User: The target is the VVA0879 family protein from Actinomycetes, and the binder is a 63-residue minibinder.
Target sequence: MTATTEPRTLTQAELIVEATDRFGADPLKWAFLCPSCGDIATGQDFREALAANPRKHRSGADLTASDIVGQECIGRTLGALLKGQGKYAGRGCDWAAYGLFAGPWTITLPEGRTMHAFPLAPAA
Starting binder sequence: QPKYSKKEQNEVGIDDAEREVKKKGAKYEIIEIKPGVWILKFILNGNYYEIIFRKIPHLIPNL

Predicted structure:
């Protein structure tokens, strides 16, 4: 067991190396852990959730799995926000890495800005 | 009386932020100040707030 919800700071390149080493070269198989509810979801899971529950950016453009993987719990796509707290029975929850309790990971982007993210999940 | 600085957030969170300010009964507006950059302005308990929401690079592109 590891304490995968511990705060960490790493570059995007380091994240990609860790994910590749842990899950292989296919980023659709890379999984993140929701620090709030413990749900573990892959890029493929987000792609499928969005196919069934389409979302749009405020601009009107379709939201993609790349927009949200590692940034929010899959429950946010599956209805956790729309059904109110406590009446949602599906997987995941309404937690996000962006917001009041950001992170717990901080990712340094190539341009020097940082963003918050969920931890990578442990290996299956 | 600004008692806060502008705060930047991932733009995918703007609908959540709007929902929260509506829930609290705050007066607010949302403006796209340039492509991909949004500002949420609101008044809560007499205090004025601004939050900038920006499209950020993808952590994992091409999914």
């Amino acid at each position: 067991m590891t304490a995968t919800t511990e705060p960490r700071t790493l570059t995007q390149a380091e994240l990609i190396v860790e994910a590749t080493d842990r899950f292989g070269a296919d980023p659709l198989k890379w999984a993140f852990l929701c620090p709030s509810c413990g749900d573990i979801a892959t890029g493929q899971d987000f792609r499928e959730a969005l196919a069934a529950n389409p979302r749009k950016h405020r601009s009107g453009a379709d939201l993609t799995a790349s927009d949200i993987v590692g940034q929010e719990c899959i429950g946010r796509t599956l209805g956790a926000l729309l059904k109110g707290q406590g009446k949602y029975a599906g997987r995941g929850c309404d937690w996000a890495a962006y917001g009041l309790f950001a992170g717990p990971w901080t990712i340094t982007l190539p341009e020097g800005r940082t963003m918050h993210a969920f931890p990578l999940a442990p290996a299956a | 009386q600004p008692k806060y600085s502008k705060k930047e957030q991932n733009e995918v969170g703007i609908d959540d932020a709007e929902r929260e300010v509506k829930k609290k009964g705050a007066k607010y507006e949302i403006i796209e100040i340039k492509p991909g950059v949004w500002i949420l302005k609101f008044i809560l308990n007499g205090n004025y707030y601004e939050i900038i929401f920006r499209k950020i690079p993808h952590l994992i592109p091409n999914l």
The poses and effects discussed here are what a structure prediction model expects, and real binding may differ.
The first mutant has lysine in place of Glu32, on the binder's second strand. Can this change be regarded as beneficial for engagement of the target?

Expert: Yes, it is predicted to be beneficial, by a plain margin, so Lys32 is carried forward. The contacts don't say why. Neither the old glutamate nor the new lysine has a steady contact with the target. The only recorded difference is elsewhere: the binder's Ile30 no longer packs against the target's Arg58, which by itself looks like a small loss. Whatever helps here is not visible at the interface.

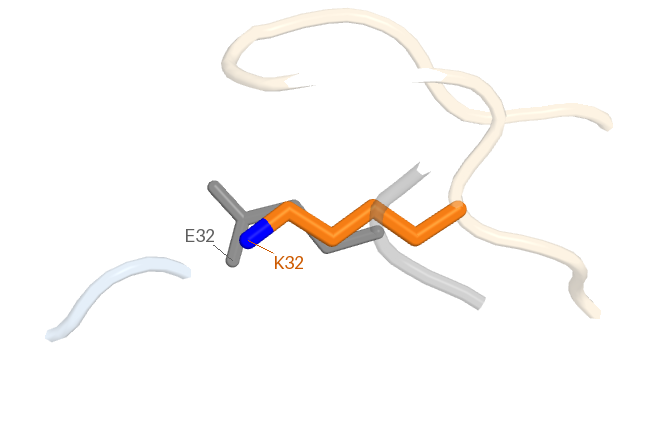
Lysine in place of Glu32, with the old side chain in gray and the new one in orange; no target residue, which would be blue, is close enough to be drawn. Dashes in these pictures mark polar contacts in a single prediction; a bond that most other predictions lack is treated as absent in the text.

User: Next, glutamate in place of Pro57, in the binder's C-terminal loop. Tell me whether this mutant gains or loses affinity for the target.

Expert: It is predicted to lose affinity, and by a large margin, so the incumbent keeps Pro57. The proline rests against the target's Leu109. The modelled glutamate still touches Leu109 and adds a salt bridge with the target's Arg113, while the binder's Asp16 loses its contact with Leu81. On contacts alone that looks like a fair trade, so the size of the loss is not really explained. One possible reason is that a charged side chain pays a price for sitting against a nonpolar leucine, more than the salt bridge returns.

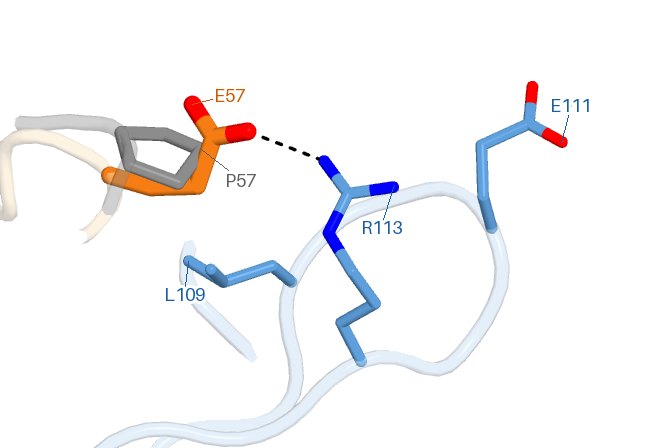
Glutamate in place of Pro57, with the target's Leu109, Glu111 and Arg113.

User: Now a mutant with two changes: phenylalanine in place of Gln9, on the first strand, and arginine in place of Lys41, on the third. True or false: it binds the target less tightly than the incumbent does.

Expert: False; it is predicted to bind more tightly, by a plain margin, and both changes join the incumbent. Gln9 only grazes the target's Tyr98 and Gly99, whereas Phe9 packs firmly against both. Residue 41 has no steady contact with the target as lysine or as arginine. The gain probably comes from an aromatic ring lying against Tyr98, though the two changes arrive together and neither is tested alone.

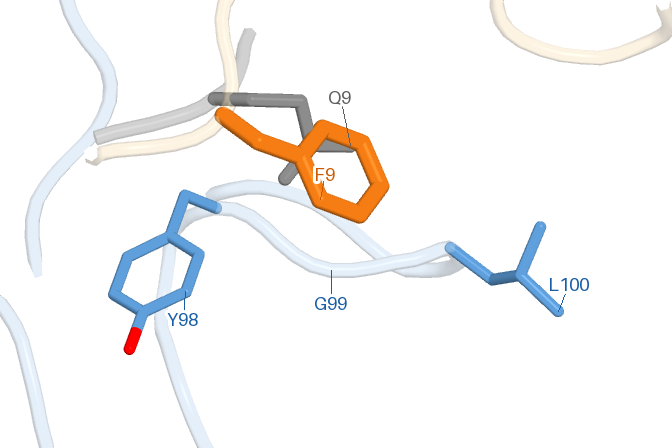
Phenylalanine in place of Gln9, with the target's Tyr98, Gly99 and Leu100.

User: Take that new incumbent and put glutamate in place of Phe9 and isoleucine in place of Val12, which is on the first helix. What would you expect the pair to do to the strength of binding, if anything?

Expert: Probably weaken it; the prediction is plainly worse, and the incumbent stands. Glu9 falls back to grazing Tyr98 and Gly99. Val12 packs on the target's Leu63, Ile68 and Tyr98, and its backbone hydrogen-bonds to Arg55; Ile12 keeps only the Tyr98 contact. The neighboring Asn10 also loses its hydrogen bond to Gln71 and its packing on Tyr98. The likely reason is lost nonpolar contact, but the mutant can't say which change costs more.

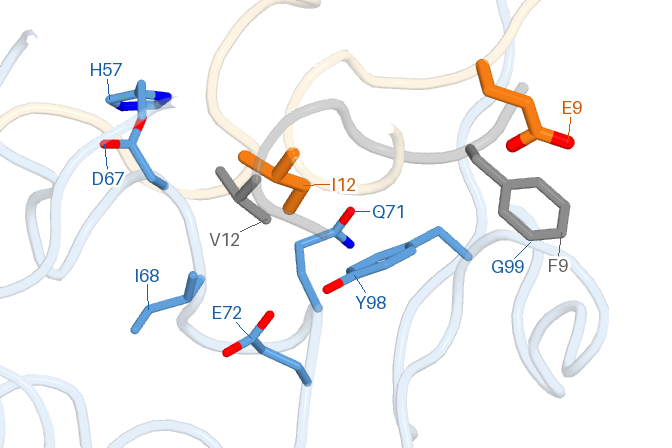
Isoleucine in place of Val12 and glutamate in place of Phe9, with the target's His57, Asp67, Ile68, Gln71, Glu72, Tyr98 and Gly99.

User: Another pair: methionine in place of Tyr4, near the start of the first strand, and leucine in place of Pro61, in the C-terminal loop. Does this improve complementarity at the interface with the target?

Expert: No, binding is predicted to worsen, by a large margin, and neither change is kept. In the incumbent, Tyr4 has no steady contact with the target and Pro61 makes only a slight one with Ser66. In the mutant, the model does not place either new side chain reliably, so there are no new contacts to interpret. The contacts leave this loss unexplained, and the two changes can't be separated.

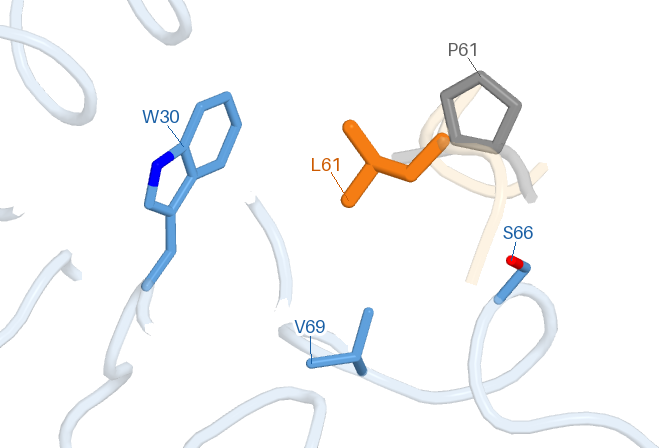
Leucine in place of Pro61, with the target's Trp30, Ser66 and Val69.

User: What about alanine in place of Glu11, at the start of the first helix? Can that change be regarded as beneficial for engagement of the target?

Expert: No, it is predicted to be strongly detrimental, and Glu11 stays. The glutamate hydrogen-bonds to the target's His57 and packs against it. Alanine does neither and is left without a steady contact. As this is a single change with little else disturbed, the loss probably reflects the missing polar, negatively charged side chain beside His57.

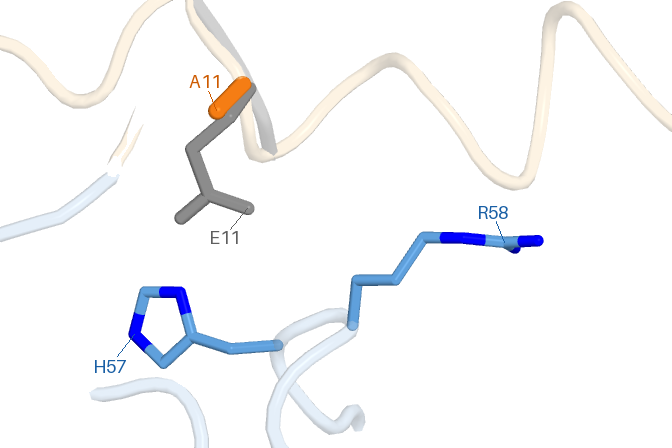
Alanine in place of Glu11, with the target's His57 and Arg58.

User: Valine in place of Asn62, the next-to-last residue, in the C-terminal loop. Tell me whether this mutant gains or loses affinity for the target.

Expert: It is predicted to lose affinity, by a large margin, so Asn62 remains. In the incumbent, the backbone of Asn62 hydrogen-bonds to the target's Ser66. Val62 only skims Ser66, and the backbone hydrogen bond from Ile60 to Ser66 goes too, along with Leu63's packing on Ala65 and Pro57's on Arg113. There are gains elsewhere: Glu8 forms a salt bridge with Arg113, and Leu59 reaches Gly70 and Ala117. They don't seem to compensate, perhaps because the loop loses its polar hold on Ser66.

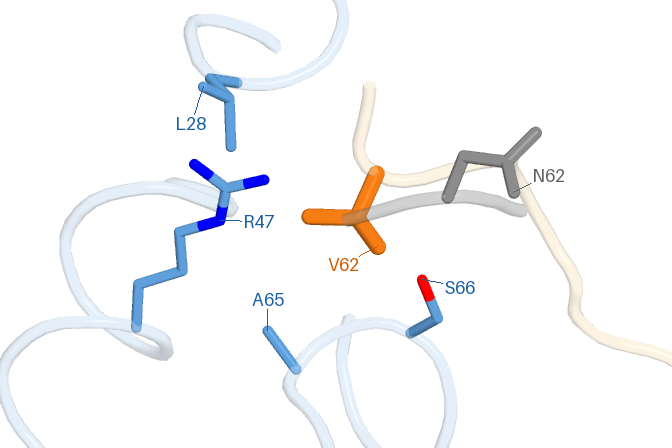
Valine in place of Asn62, with the target's Leu28, Arg47, Ala65 and Ser66.

User: Back to the first strand, with isoleucine in place of Ser5 and alanine in place of Lys7. True or false: this mutant binds the target less tightly than the incumbent does.

Expert: False; it is predicted to bind more tightly, by a plain margin, and both changes are carried forward. Ser5 has no steady contact, while Ile5 lightly touches the target's Leu100. Lys7 gives up a side-chain hydrogen bond to the backbone of Leu100, and Ala7 only brushes that residue. Meanwhile Phe9, already in the incumbent, now packs on Leu100 as well. A less polar strand beside a leucine may be what helps, but the two changes are not tested apart.

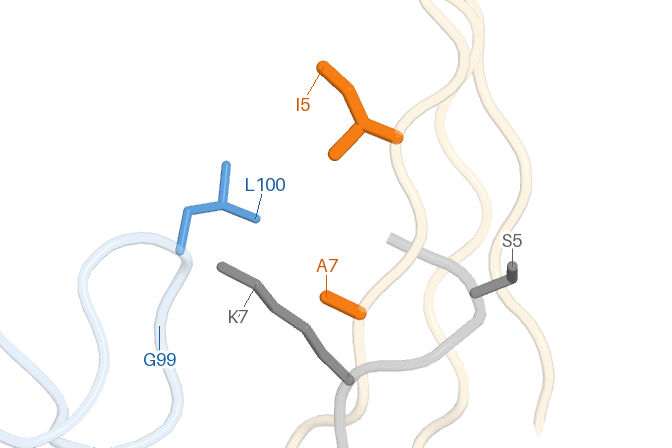
Alanine in place of Lys7 and isoleucine in place of Ser5, with the target's Gly99 and Leu100.

User: With those in place, try serine in place of Lys34, on the second strand. What would you expect it to do to the strength of binding, if anything?

Expert: Probably nothing; the prediction is about level with the incumbent, which stays as it is. Neither lysine nor serine has a steady contact with the target at this position, and no other contact changes. A side chain away from the interface can plausibly be swapped at little cost.

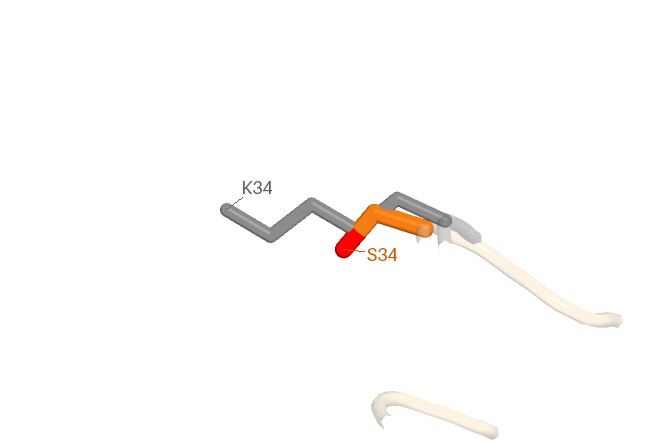
Serine in place of Lys34, with no target residue close enough to be drawn.

User: Now arginine in place of Val12, on the first helix. Does it improve complementarity at the interface with the target?

Expert: No, binding is predicted to worsen, by a large margin, and Val12 stays. Arg12 does find partners: it forms a salt bridge with the target's Asp67, hydrogen-bonds to that residue's backbone, and still packs on Ile68 and Tyr98. But the contact with Leu63 is gone, Phe9 no longer packs on Tyr98, and Glu11 no longer packs on His57. A long charged side chain probably suits this largely nonpolar spot poorly and disturbs its neighbors, even with an acid in reach.

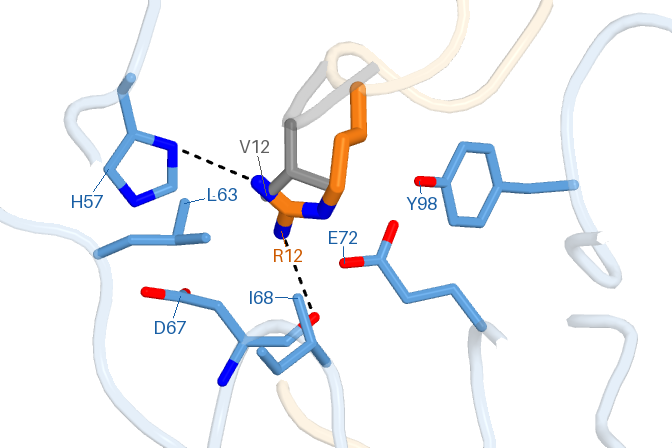
Arginine in place of Val12, with the target's His57, Leu63, Asp67, Ile68, Glu72 and Tyr98.

User: Further along the same helix, methionine in place of Arg19. Can this change be regarded as beneficial for engagement of the target?

Expert: No, it is predicted to be inconsequential, so the incumbent is unchanged. Arg19 packs on the target's Leu82, and Met19 packs on both Leu81 and Leu82. The extra contact brings no predicted gain. Both side chains are long enough to lie against leucine, which may be all this position asks.

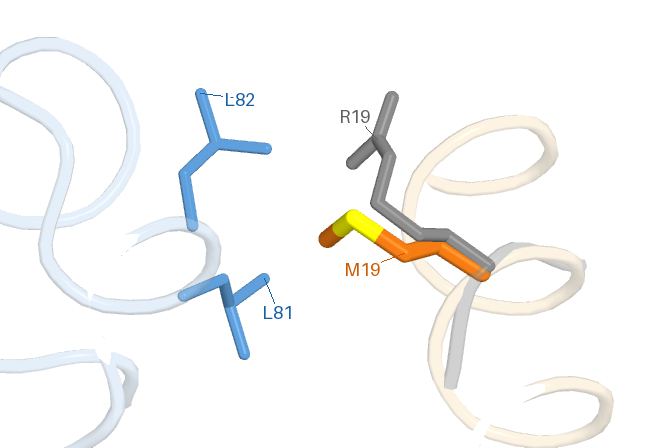
Methionine in place of Arg19, with the target's Leu81 and Leu82.

User: Return to Glu11, this time with lysine in its place. Tell me whether the mutant gains or loses affinity for the target.

Expert: It is predicted to lose affinity, again by a large margin, and Glu11 is retained. Lys11 keeps a hydrogen bond to the target's His57 but loses the packing against it. So a hydrogen bond alone does not rescue the position. Alanine removes the negative charge and lysine reverses it, and both are predicted to do badly, which suggests that the charge itself matters beside His57 and the neighboring Arg58.

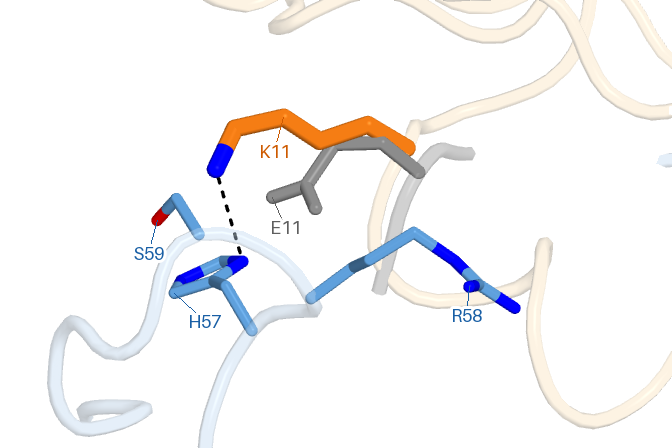
Lysine in place of Glu11, with the target's His57, Arg58 and Ser59.

User: A pair next: lysine in place of Arg19, and arginine in place of Leu63, the binder's final residue. True or false: this mutant binds the target less tightly than the incumbent does.

Expert: True, it is predicted to bind less tightly, by a plain margin, and neither change is kept. Lys19 still packs on Leu82, as arginine does. Leu63 is the larger difference: it packs on the target's Pro27, Leu28, Ala65, Ser66 and Val69, with a backbone hydrogen bond to Ser66, and Arg63 has no steady contact at all. The backbone hydrogen bonds of Ile60 and Asn62 to Ser66 disappear as well, despite new contacts from Leu59 and Pro61. A charged side chain probably fits this nonpolar pocket badly, though the pair is not separated.

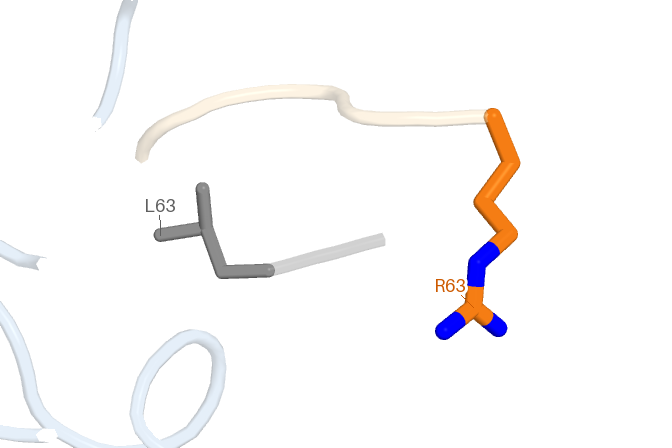
Arginine in place of Leu63, the old binder laid onto the new pose, with no target residue close enough to be drawn.

User: Isoleucine in place of Phe9 on the first strand, together with threonine in place of Ile30 on the second. What would you expect this to do to the strength of binding, if anything?

Expert: Probably weaken it, and the predicted drop is large, so the incumbent holds. Phe9 packs on the target's Tyr98, Gly99 and Leu100; Ile9 keeps only Tyr98. At position 30, isoleucine and threonine alike make just a marginal contact with Arg58. The contacts therefore point toward position 9, where the smaller side chain without a ring covers less of the target, but the pairing leaves some doubt.

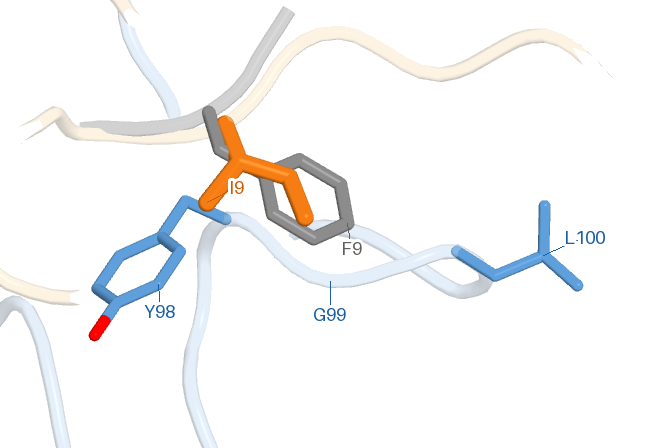
Isoleucine in place of Phe9, with the target's Tyr98, Gly99 and Leu100.

User: Glutamate in place of Phe9 again, now with methionine in place of Ile56, in the C-terminal loop. Does this improve complementarity at the interface with the target?

Expert: No, binding is predicted to worsen, by a large margin, and both changes are dropped. Glu9 stays against Tyr98 and Gly99 and gains a side-chain hydrogen bond to the backbone of Gly99, but it loses Leu100. Ile56 packs on the target's Met115, while Met56 makes only faint contact with Met115 and Arg113. Val12 and Arg19 also lose their contacts with Ile68 and Leu82. Weaker nonpolar packing is the likely theme, with the blame shared between two changes.

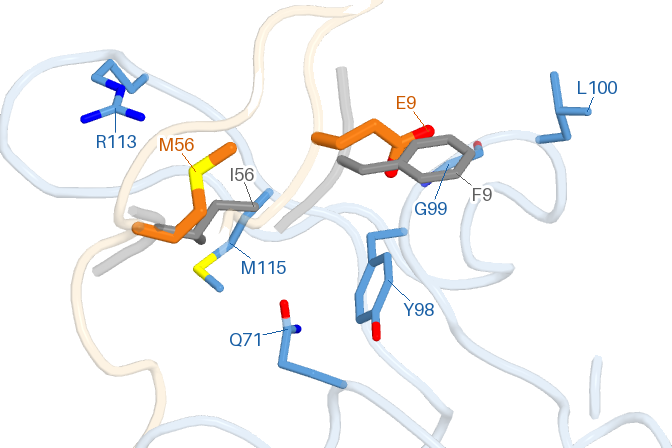
Glutamate in place of Phe9 and methionine in place of Ile56, with the target's Gln71, Tyr98, Gly99, Leu100, Arg113 and Met115.

User: Histidine in place of Trp38, on the third strand, with arginine in place of Leu63. Can this pair be regarded as beneficial for engagement of the target?

Expert: No, it is predicted to be detrimental, by a plain margin, and the incumbent is untouched. His38 still packs on the target's Arg58, as the tryptophan does. Arg63 holds on to Pro27 only, losing Leu28, Ala65, Ser66 and Val69, and the backbone hydrogen bonds to Ser66 from Ile60, Asn62 and residue 63 are all lost. As in the earlier arginine mutant, charge in a nonpolar pocket is the probable problem, but histidine's share is unknown.

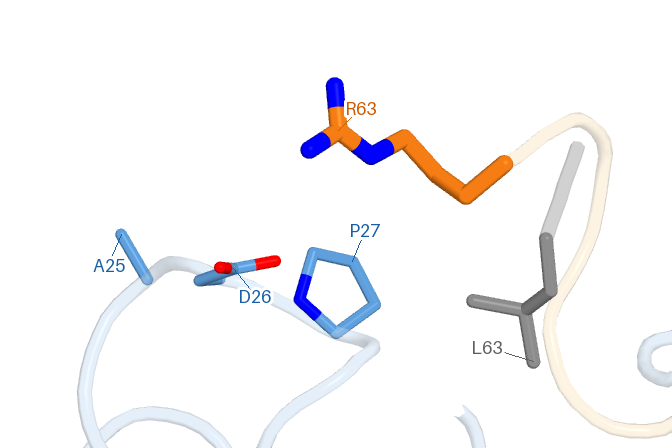
Arginine in place of Leu63, the old binder laid onto the new pose, with the target's Ala25, Asp26 and Pro27.

User: And aspartate in place of Phe9 with tryptophan in place of Leu63? Tell me whether this mutant gains or loses affinity for the target.

Expert: It is predicted to lose affinity, by a large margin, so the incumbent stays. Trp63 keeps every contact of Leu63, including the backbone hydrogen bond to Ser66, and adds Gly43 and Arg47. Asp9 packs on Tyr98 and Gly99 and hydrogen-bonds through its side chain to the backbone of Gly99, but Leu100 is lost, as are Val12's contact with Ile68 and Arg19's with Leu82. The small, charged aspartate is a likely culprit, yet tryptophan can't be cleared, because it is never tried alone.

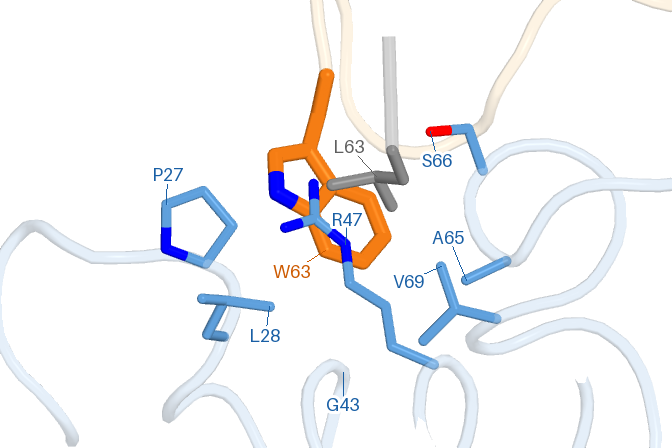
Tryptophan in place of Leu63, the old binder laid onto the new pose, with the target's Pro27, Leu28, Gly43, Arg47, Ala65, Ser66 and Val69.

User: Which design is the overall best, then?

Expert: The incumbent with Ile5, Ala7, Phe9, Lys32 and Arg41, which is predicted to be far better than the starting design.
Best binder sequence: QPKYIKAEFNEVGIDDAEREVKKKGAKYEIIKIKPGVWILRFILNGNYYEIIFRKIPHLIPNL

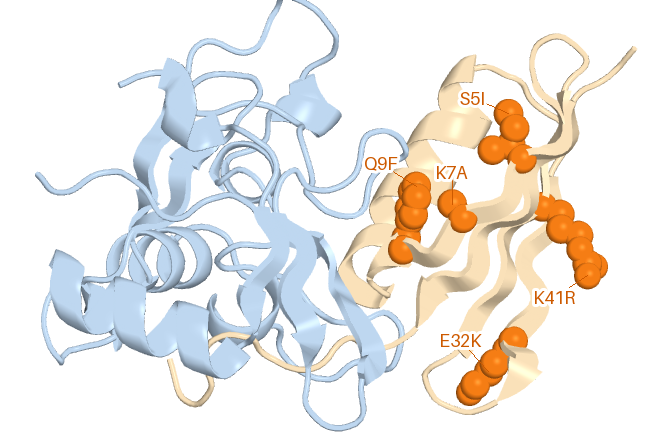
The whole final complex, target in pale blue and binder in pale orange, with the side chains that differ from the start shown as orange spheres.

User: What does this target want from a binder?

Expert: The predictions favor a nonpolar C-terminal loop, an acidic first helix and an aromatic residue on the first strand.

In the loop, Leu59 packs on the target's Leu15, Ile107 and Met115, Ile60 on Trp30, Phe32 and Val69, and Leu63 in the pocket around Pro27, Leu28 and Val69. Arginine at 63 is predicted to do worse in both of its mutants, each time with a partner change; tryptophan there remains unresolved. Pro57 is better left uncharged, and Asn62 is better kept than replaced by valine, since backbone hydrogen bonds to Ser66 go with it.

On the helix, Glu11 should stay acidic beside His57. Asp15 and Glu18 pair with Arg58, and Asp16 with Arg55 and Arg76; none of these three is tested, but their charges suit the target's. Val12 wants to stay modest and nonpolar: arginine is predicted to fail there, and isoleucine is tried only alongside a change at 9.

At position 9, phenylalanine against Tyr98, Gly99 and Leu100 is favored. Glutamate, aspartate and isoleucine all accompany predicted losses, though always with a second change. Positions 19 and 34 look tolerant, and Lys32 helps for reasons the contacts don't show.

Above all, the predictions advise against putting charge into the nonpolar contacts, even where it finds a new salt bridge, and against removing the acid that faces His57.